# Side-chain changes in a minibinder against a LytR/AlgR family regulator

The target was a LytR/AlgR family response regulator transcription factor from Emticicia, possibly a single domain of it, and the binder was a 65-residue minibinder. All structures and binding effects here are computed and would need testing in the laboratory.

Target sequence: MKTIENIHVGSRTYVPPETIVMIQSDANYSLIYLVNGQKFIVSTCLKILEKRFAVINSFARVHKSFLVNLDYFKSYQEGHFLLENDLICIVSRRKFKRLREDNRVNLLND

Starting design: SLAEEIRRRFEERFPGVESPDLQYFLEALERGASREELERELAALPSEVRDLVLEVIAEYRRENQ

Modelled complex:
């Protein structure tokens, strides 16, 4: 029960969710950022991807443009998450506070 | 070749980004797949990638008249 099935992220593309750091919406496509440094472009919108990843507790829609895997969260600074691979995404102070209150983020600042 | 030009233009437009659907299209193109198969693969592309492919095809046809 430690392995989650690959998630459908495109027409014929399935990705192990534990390999994803974040998904960014950009106009008419989504960019999927993997922990190994790979980036994929897919046509599936972030609204649909959010629903598909809803079964995975570590994923959170933190901004209209960002769905992040909180297992890769490192720190919060002035409206942004710093994630694995130096990835950065926008997270409002209100959203961050909510995530902290729900014990969804580690508060270690190293 | 047309496939090579599409790959070059894709990397230029989307540096360091992979497109699995584009790879399927290019493999079909290189294999000489039917028009029907190529149209299906083209339709499966993200819209911005599809627009790029169509632009390159049009340019390639003009340069090879």
């Amino acid at each position: 029960m430690k392995t989650i099935e690959n998630i459908h992220v495109g027409s014929r593309t399935y990705v192990p969710p534990e390999t994803i750091v974040m998904i960014q919406s950009d106009a008419n496509y989504s960019l999927i950022y993997l922990v190994n440094g790979q980036k994929f472009i897919v046509s599936t919108c972030l609204k649909i991807l959010e629903k598909r990843f809803a079964v995975i507790n570590s994923f959170a829609r933190v901004h209209k443009s960002f769905l992040v895997n909180l297992d890769y969260f490192k720190s919060y600074q002035e409206g942004h998450f710093l994630l694995e691979n130096d990835l950065i995404c926008i997270v409002s102070r209100r959203k961050f506070k909510r995530l902290r209150e729900d014990n969804r983020v580690n508060l270690l600042n190293d | 070749s047309l496939a090579e030009e599409i790959r070059r233009r894709f990397e230029e437009r989307f540096p360091g980004v992979e497109s699995p659907d584009l790879q399927y299209f290019l493999e079909a193109l290189e294999r000489g797949a039917s028009r029907e198969e190529l149209e299906r693969e083209l339709a499966a592309l993200p819209s911005e990638v599809r627009d790029l492919v169509l632009e390159v095809i049009a340019e390639y046809r003009r340069e090879n008249q």

In the starting model, a binder loop lay along a target strand. Binder E18 formed backbone hydrogen bonds with target K39 and I41, hydrogen-bonded to Q38 and rested against F40. Nearby, binder F14 met target Y29 and I41, and binder V17 met target K39 and I41.

From helix 2, binder P20 contacted target T13 and F40, binder D21 hydrogen-bonded to target S11, and binder Y24 leaned on target R12, which also formed a salt bridge with binder E41 in helix 3. Farther along, binder P46 covered target V42 and S43, and binder E48 lay against target Y29.

Each variant was made from, and compared with, the parent sequence, meaning the best design up to that point. All substitutions were in the binder.

## 1. F10→S + D21→E

F10→S + D21→E was predicted to weaken binding greatly. In the parent sequence, F10 in helix 1 grazed target I41, and D21 hydrogen-bonded to target S11. The variant could not be placed reliably on the target. Serine removed a large hydrophobic ring and glutamate lengthened a hydrogen-bonding side chain, so either could have been responsible. Neither was kept.

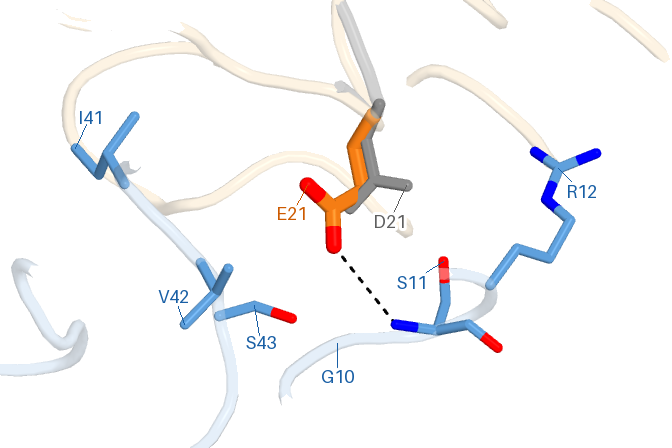
D21→E near target S11 and R12, with the old side chain in gray, the new one in orange and target residues in blue. Throughout, dashed lines are the polar contacts of just the one model drawn; the text goes by what most predictions agree on, which may be fewer bonds.

## 2. V17→E + Y24→L

With V17→E + Y24→L, predicted binding was far weaker, and the pair was discarded. V17 had nestled against target K39 and I41, and Y24 against target R12, but the new binding geometry was uncertain. Possible costs were a charge placed beside a hydrophobic isoleucine and the loss of an aromatic face suited to arginine.

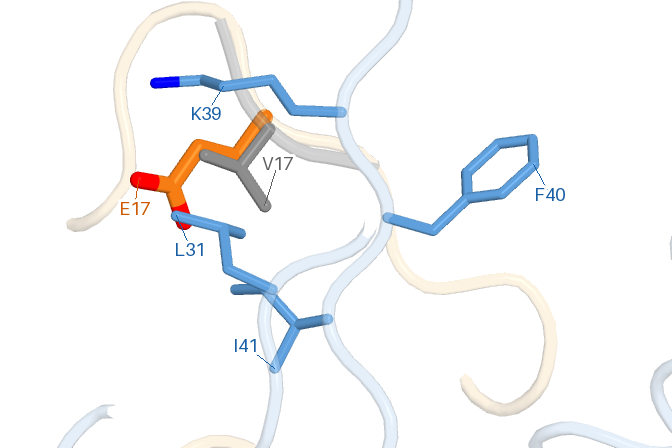
V17→E with target L31, K39, F40 and I41.

## 3. P20→V + L45→V

P20→V + L45→V was predicted to strengthen binding, and this variant became the parent sequence. V20 kept proline's contact with target F40 but lost the one with T13. Loop position 45 had no persistent target contact as either leucine or valine. Elsewhere, binder D21 gained a salt bridge with target R12. A small adjustment of helix 2 may have allowed that pairing, although neither substitution could be credited individually.

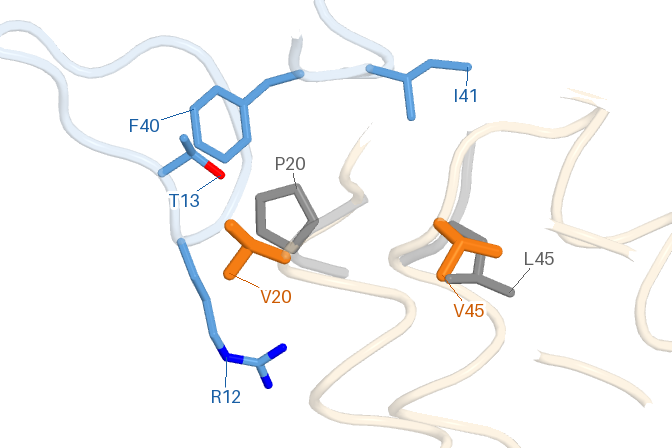
P20→V + L45→V with target R12, T13, F40 and I41.

## 4. G16→Q + E41→D

A large predicted weakening of binding followed G16→Q + E41→D. Loop residue G16 had only brushed target K39, while E41 had paired with target R12. No dependable bound arrangement emerged. Aspartate retains the charge but may have been too short for the salt bridge, and replacing flexible glycine may have strained the loop. The parent sequence stayed.

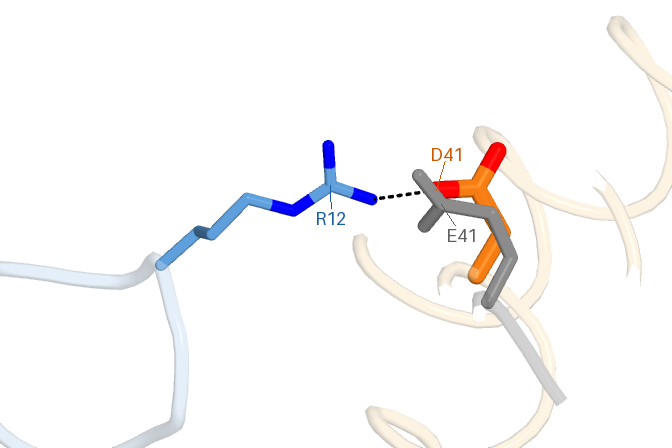
E41→D beside target R12.

## 5. E18→D + V49→T

E18→D + V49→T was predicted to weaken binding sharply and was dropped. E18 had joined the loop to the target strand from Q38 to I41, and V49 in helix 4 had lightly touched target I41. One substitution shortened an acid and the other added a hydroxyl, but without a trustworthy model of the complex their effects on the contacts were unknown.

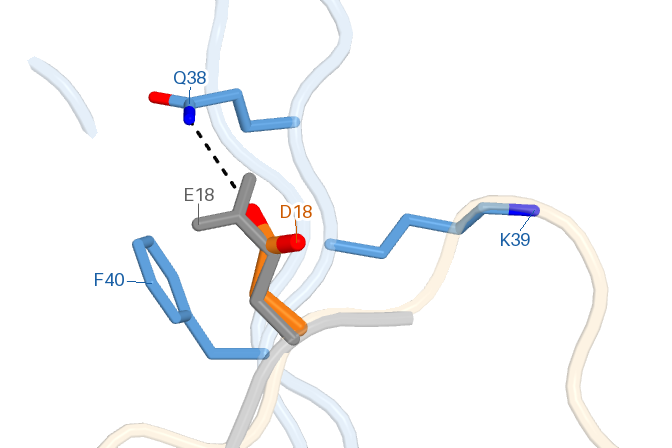
E18→D with target Q38, K39 and F40.

## 6. V49→T

On its own, V49→T was also predicted to weaken binding greatly, so valine remained. Threonine made the same faint contact with target I41, leaving the loss unexplained by contacts. Exchanging a methyl for a hydroxyl may have disturbed a hydrophobic setting or the helix itself. This substitution could have accounted for much of the previous loss, so the effect of E18→D remained open.

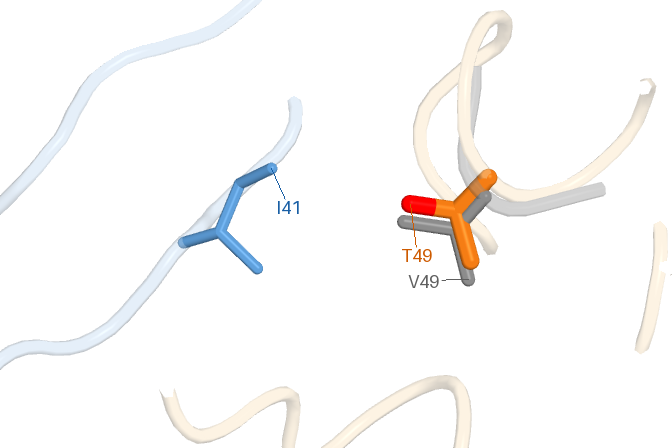
V49→T beside target I41.

## 7. V49→W

V49→W left predicted binding much weaker and was not retained. Valine's light touch on target I41 gave way to a complex too uncertain to interpret. Together with the threonine result, this suggested a confined, nonpolar space that suited neither a hydroxyl nor a bulky ring.

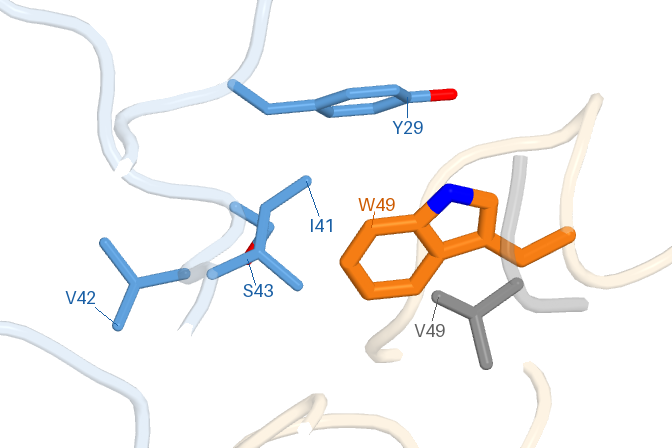
V49→W with target Y29, I41, V42 and S43.

## 8. E18→Q

E18→Q was predicted to leave binding essentially unchanged, and the parent sequence kept E18. Glutamine preserved the backbone hydrogen bonds with target K39 and I41 and the contact with F40, but lost the hydrogen bond to Q38. That bond and the negative charge therefore appeared dispensable. Backbone pairing and a side chain lying along the target's aromatic ring probably mattered more.

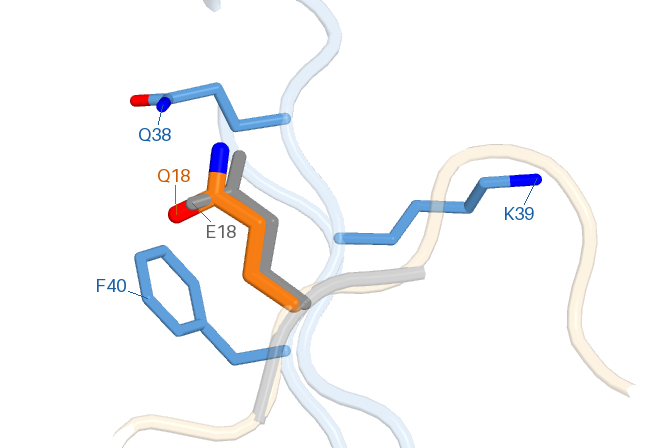
E18→Q with target Q38, K39 and F40.

## 9. P46→V

Binding was predicted to strengthen with P46→V, which was carried forward. Proline had contacted target V42 and S43, and valine held these while also reaching Y29 and I41. Its branched, nonpolar side chain apparently covered more of the hydrophobic patch that binder F14 also touched.

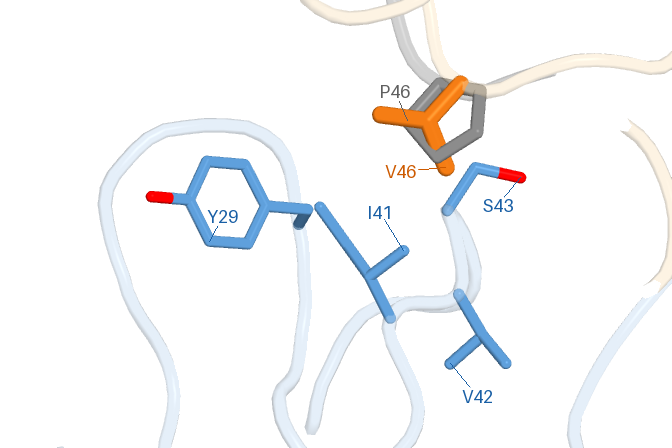
P46→V with target Y29, I41, V42 and S43.

## 10. F10→I + E41→M

F10→I + E41→M was predicted to weaken binding severely and was set aside. I10 lost phenylalanine's marginal contact with target I41, and neutral M41 made no lasting target contact in place of the salt bridge to R12. Binder D21 lost its salt bridge to that arginine too, while binder V49 settled more closely against target I41. Losing the charge pairing was a plausible cause, though F10→I may have contributed.

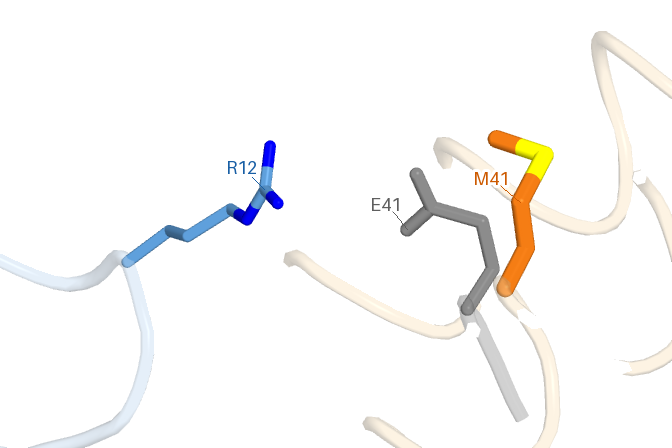
E41→M beside target R12.

## 11. V46→E

For V46→E, the prediction was a large weakening of binding, so V46 stayed. Glutamate still lay against target I41, V42 and S43 but no longer reached Y29. Beyond that lost contact, it probably paid a price for shielding its carboxylate from water on a largely nonpolar surface with no compensating charge.

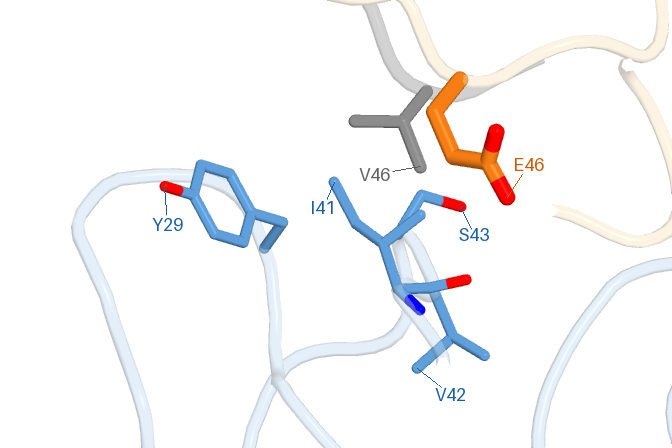
V46→E with target Y29, I41, V42 and S43.

## 12. E18→P + Y24→F

E18→P + Y24→F was predicted to weaken binding markedly, and neither substitution was adopted. E18 had paired through its backbone with target K39 and I41, and Y24 had rested on target R12. The variant's position on the target was unresolved. Proline lacks a backbone NH and could have disrupted the strand pairing, although a cost from removing tyrosine's hydroxyl could not be excluded.

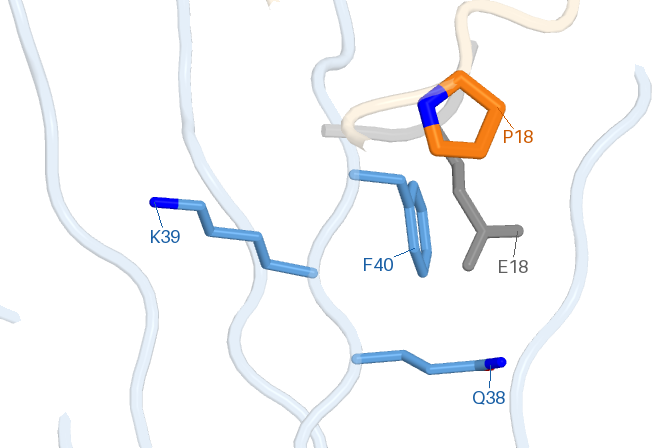
E18→P with target Q38, K39 and F40.

## 13. E27→A + A44→L

E27→A + A44→L was predicted to strengthen binding and gave the new parent sequence. Position 27 in helix 2 had no sustained target contact before or after, and L44 in helix 3 only skimmed target S11 and R12, as alanine had. The contacts did not explain the gain. Both new residues favor helices, so an effect on the binder's own structure was possible.

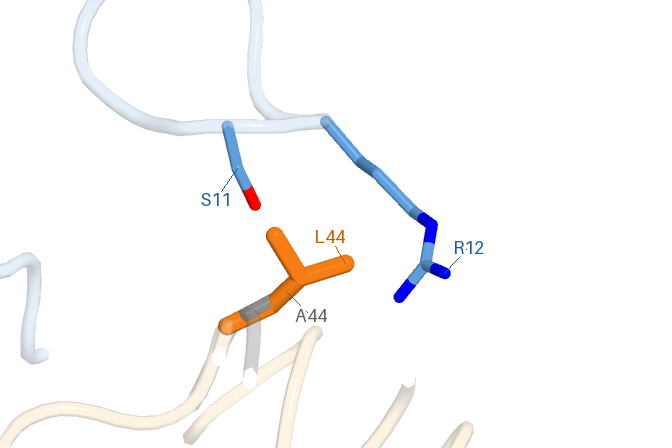
A44→L with target S11 and R12.

## 14. V17→A + E41→R

Predicted binding weakened steeply with V17→A + E41→R, and the parent sequence was retained. By this stage V17 contacted target L31 as well as K39 and I41, and E41 still paired with target R12. No convincing placement was found for the variant. Alanine offered less hydrophobic surface and arginine could have repelled R12, but their contributions could not be separated.

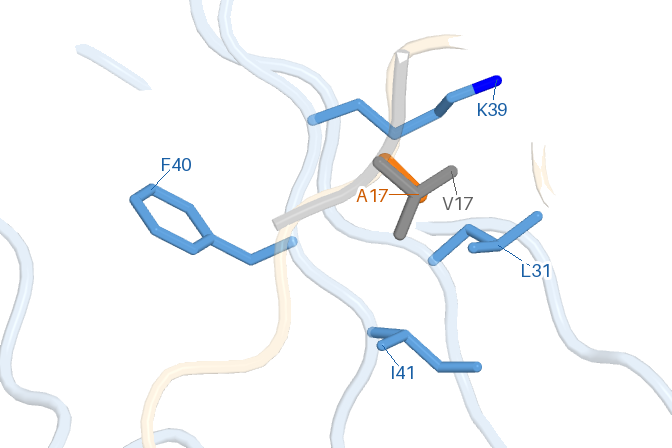
V17→A with target L31, K39, F40 and I41.

## 15. L44→S + V46→G

L44→S + V46→G was predicted to weaken binding and was not kept. S44 still brushed target S11 but no longer R12. G46 gave up valine's contacts with target Y29, I41 and V42 and only grazed S43. Binder F10 moved closer against target I41 and binder V17 gained contact with F40, perhaps cushioning the loss. Uncovering the hydrophobic patch was a likely cost, though L44→S may have added to it.

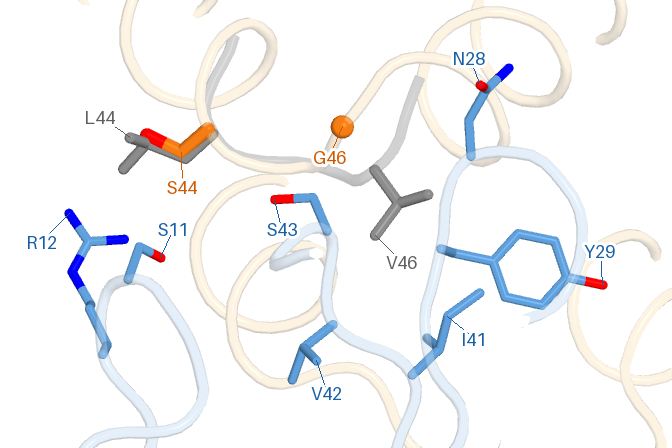
L44→S + V46→G with target S11, R12, N28, Y29, I41, V42 and S43.

## 16. F14→L

F14→L was predicted to weaken binding, so phenylalanine stayed. F14 had sat firmly against target Y29 and I41, whereas leucine made only glancing contact with them. Hydrophobicity alone seemed insufficient here, probably because the site called for the reach and flat face of an aromatic ring.

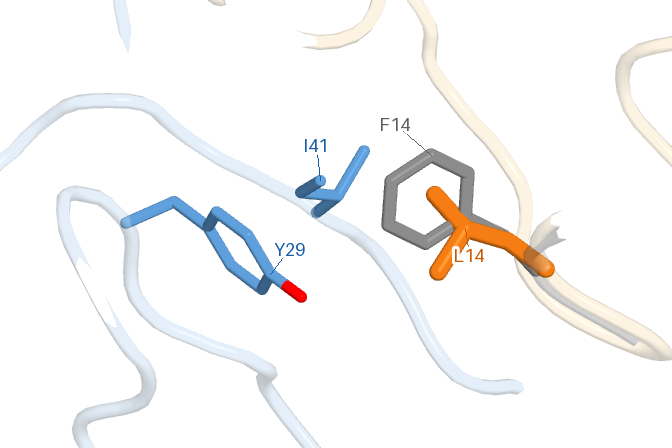
F14→L with target Y29 and I41.

## The resulting design

The best design was variant 13, which carried P20→V + E27→A + A44→L + L45→V + P46→V. It was predicted to bind far more strongly than the starting design, and its interface was modelled with confidence.

Final sequence: SLAEEIRRRFEERFPGVESVDLQYFLAALERGASREELERELALVVSEVRDLVLEVIAEYRRENQ

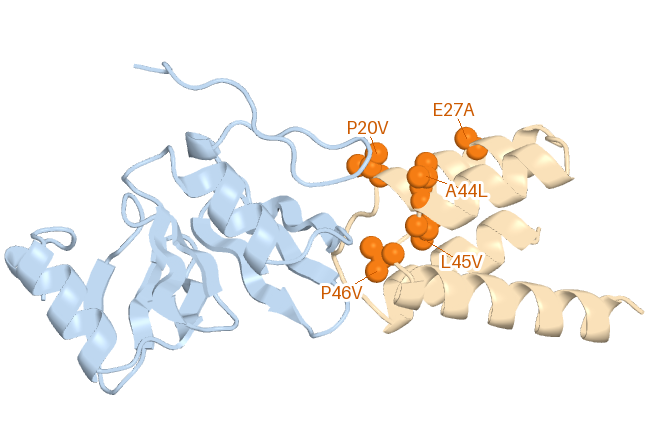
The whole final complex, with the target in pale blue, the binder in pale orange and side chains that differ from the start as orange spheres.

## What this target wants from a binder

The predictions favored nonpolar cover for the patch around target Y29 and I41, with an aromatic ring at binder position 14 and valines at 46 and 49. Single substitutions argued against leucine at 14, glutamate at 46, and threonine or tryptophan at 49, even though V49 itself made little contact. Binder V17 and E48 also lined this region, although V17 was changed only in pairs and E48 never.

Along the target strand, the models favored a residue at binder position 18 that could pair through its backbone with target K39 and I41 and lie against F40. Glutamate and glutamine served about equally, while proline was a likely hazard. Binder V20 added hydrophobic contact with target F40.

Around target S11 and R12, the favored arrangement had acids at binder positions 21 and 41 and tyrosine at 24. Every variant that altered these was predicted to bind far more weakly, though each carried a second substitution. Overall, the predictions favored preserving the backbone pairing, offering negative charge to target R12, and covering the hydrophobic patch with well-fitting nonpolar side chains.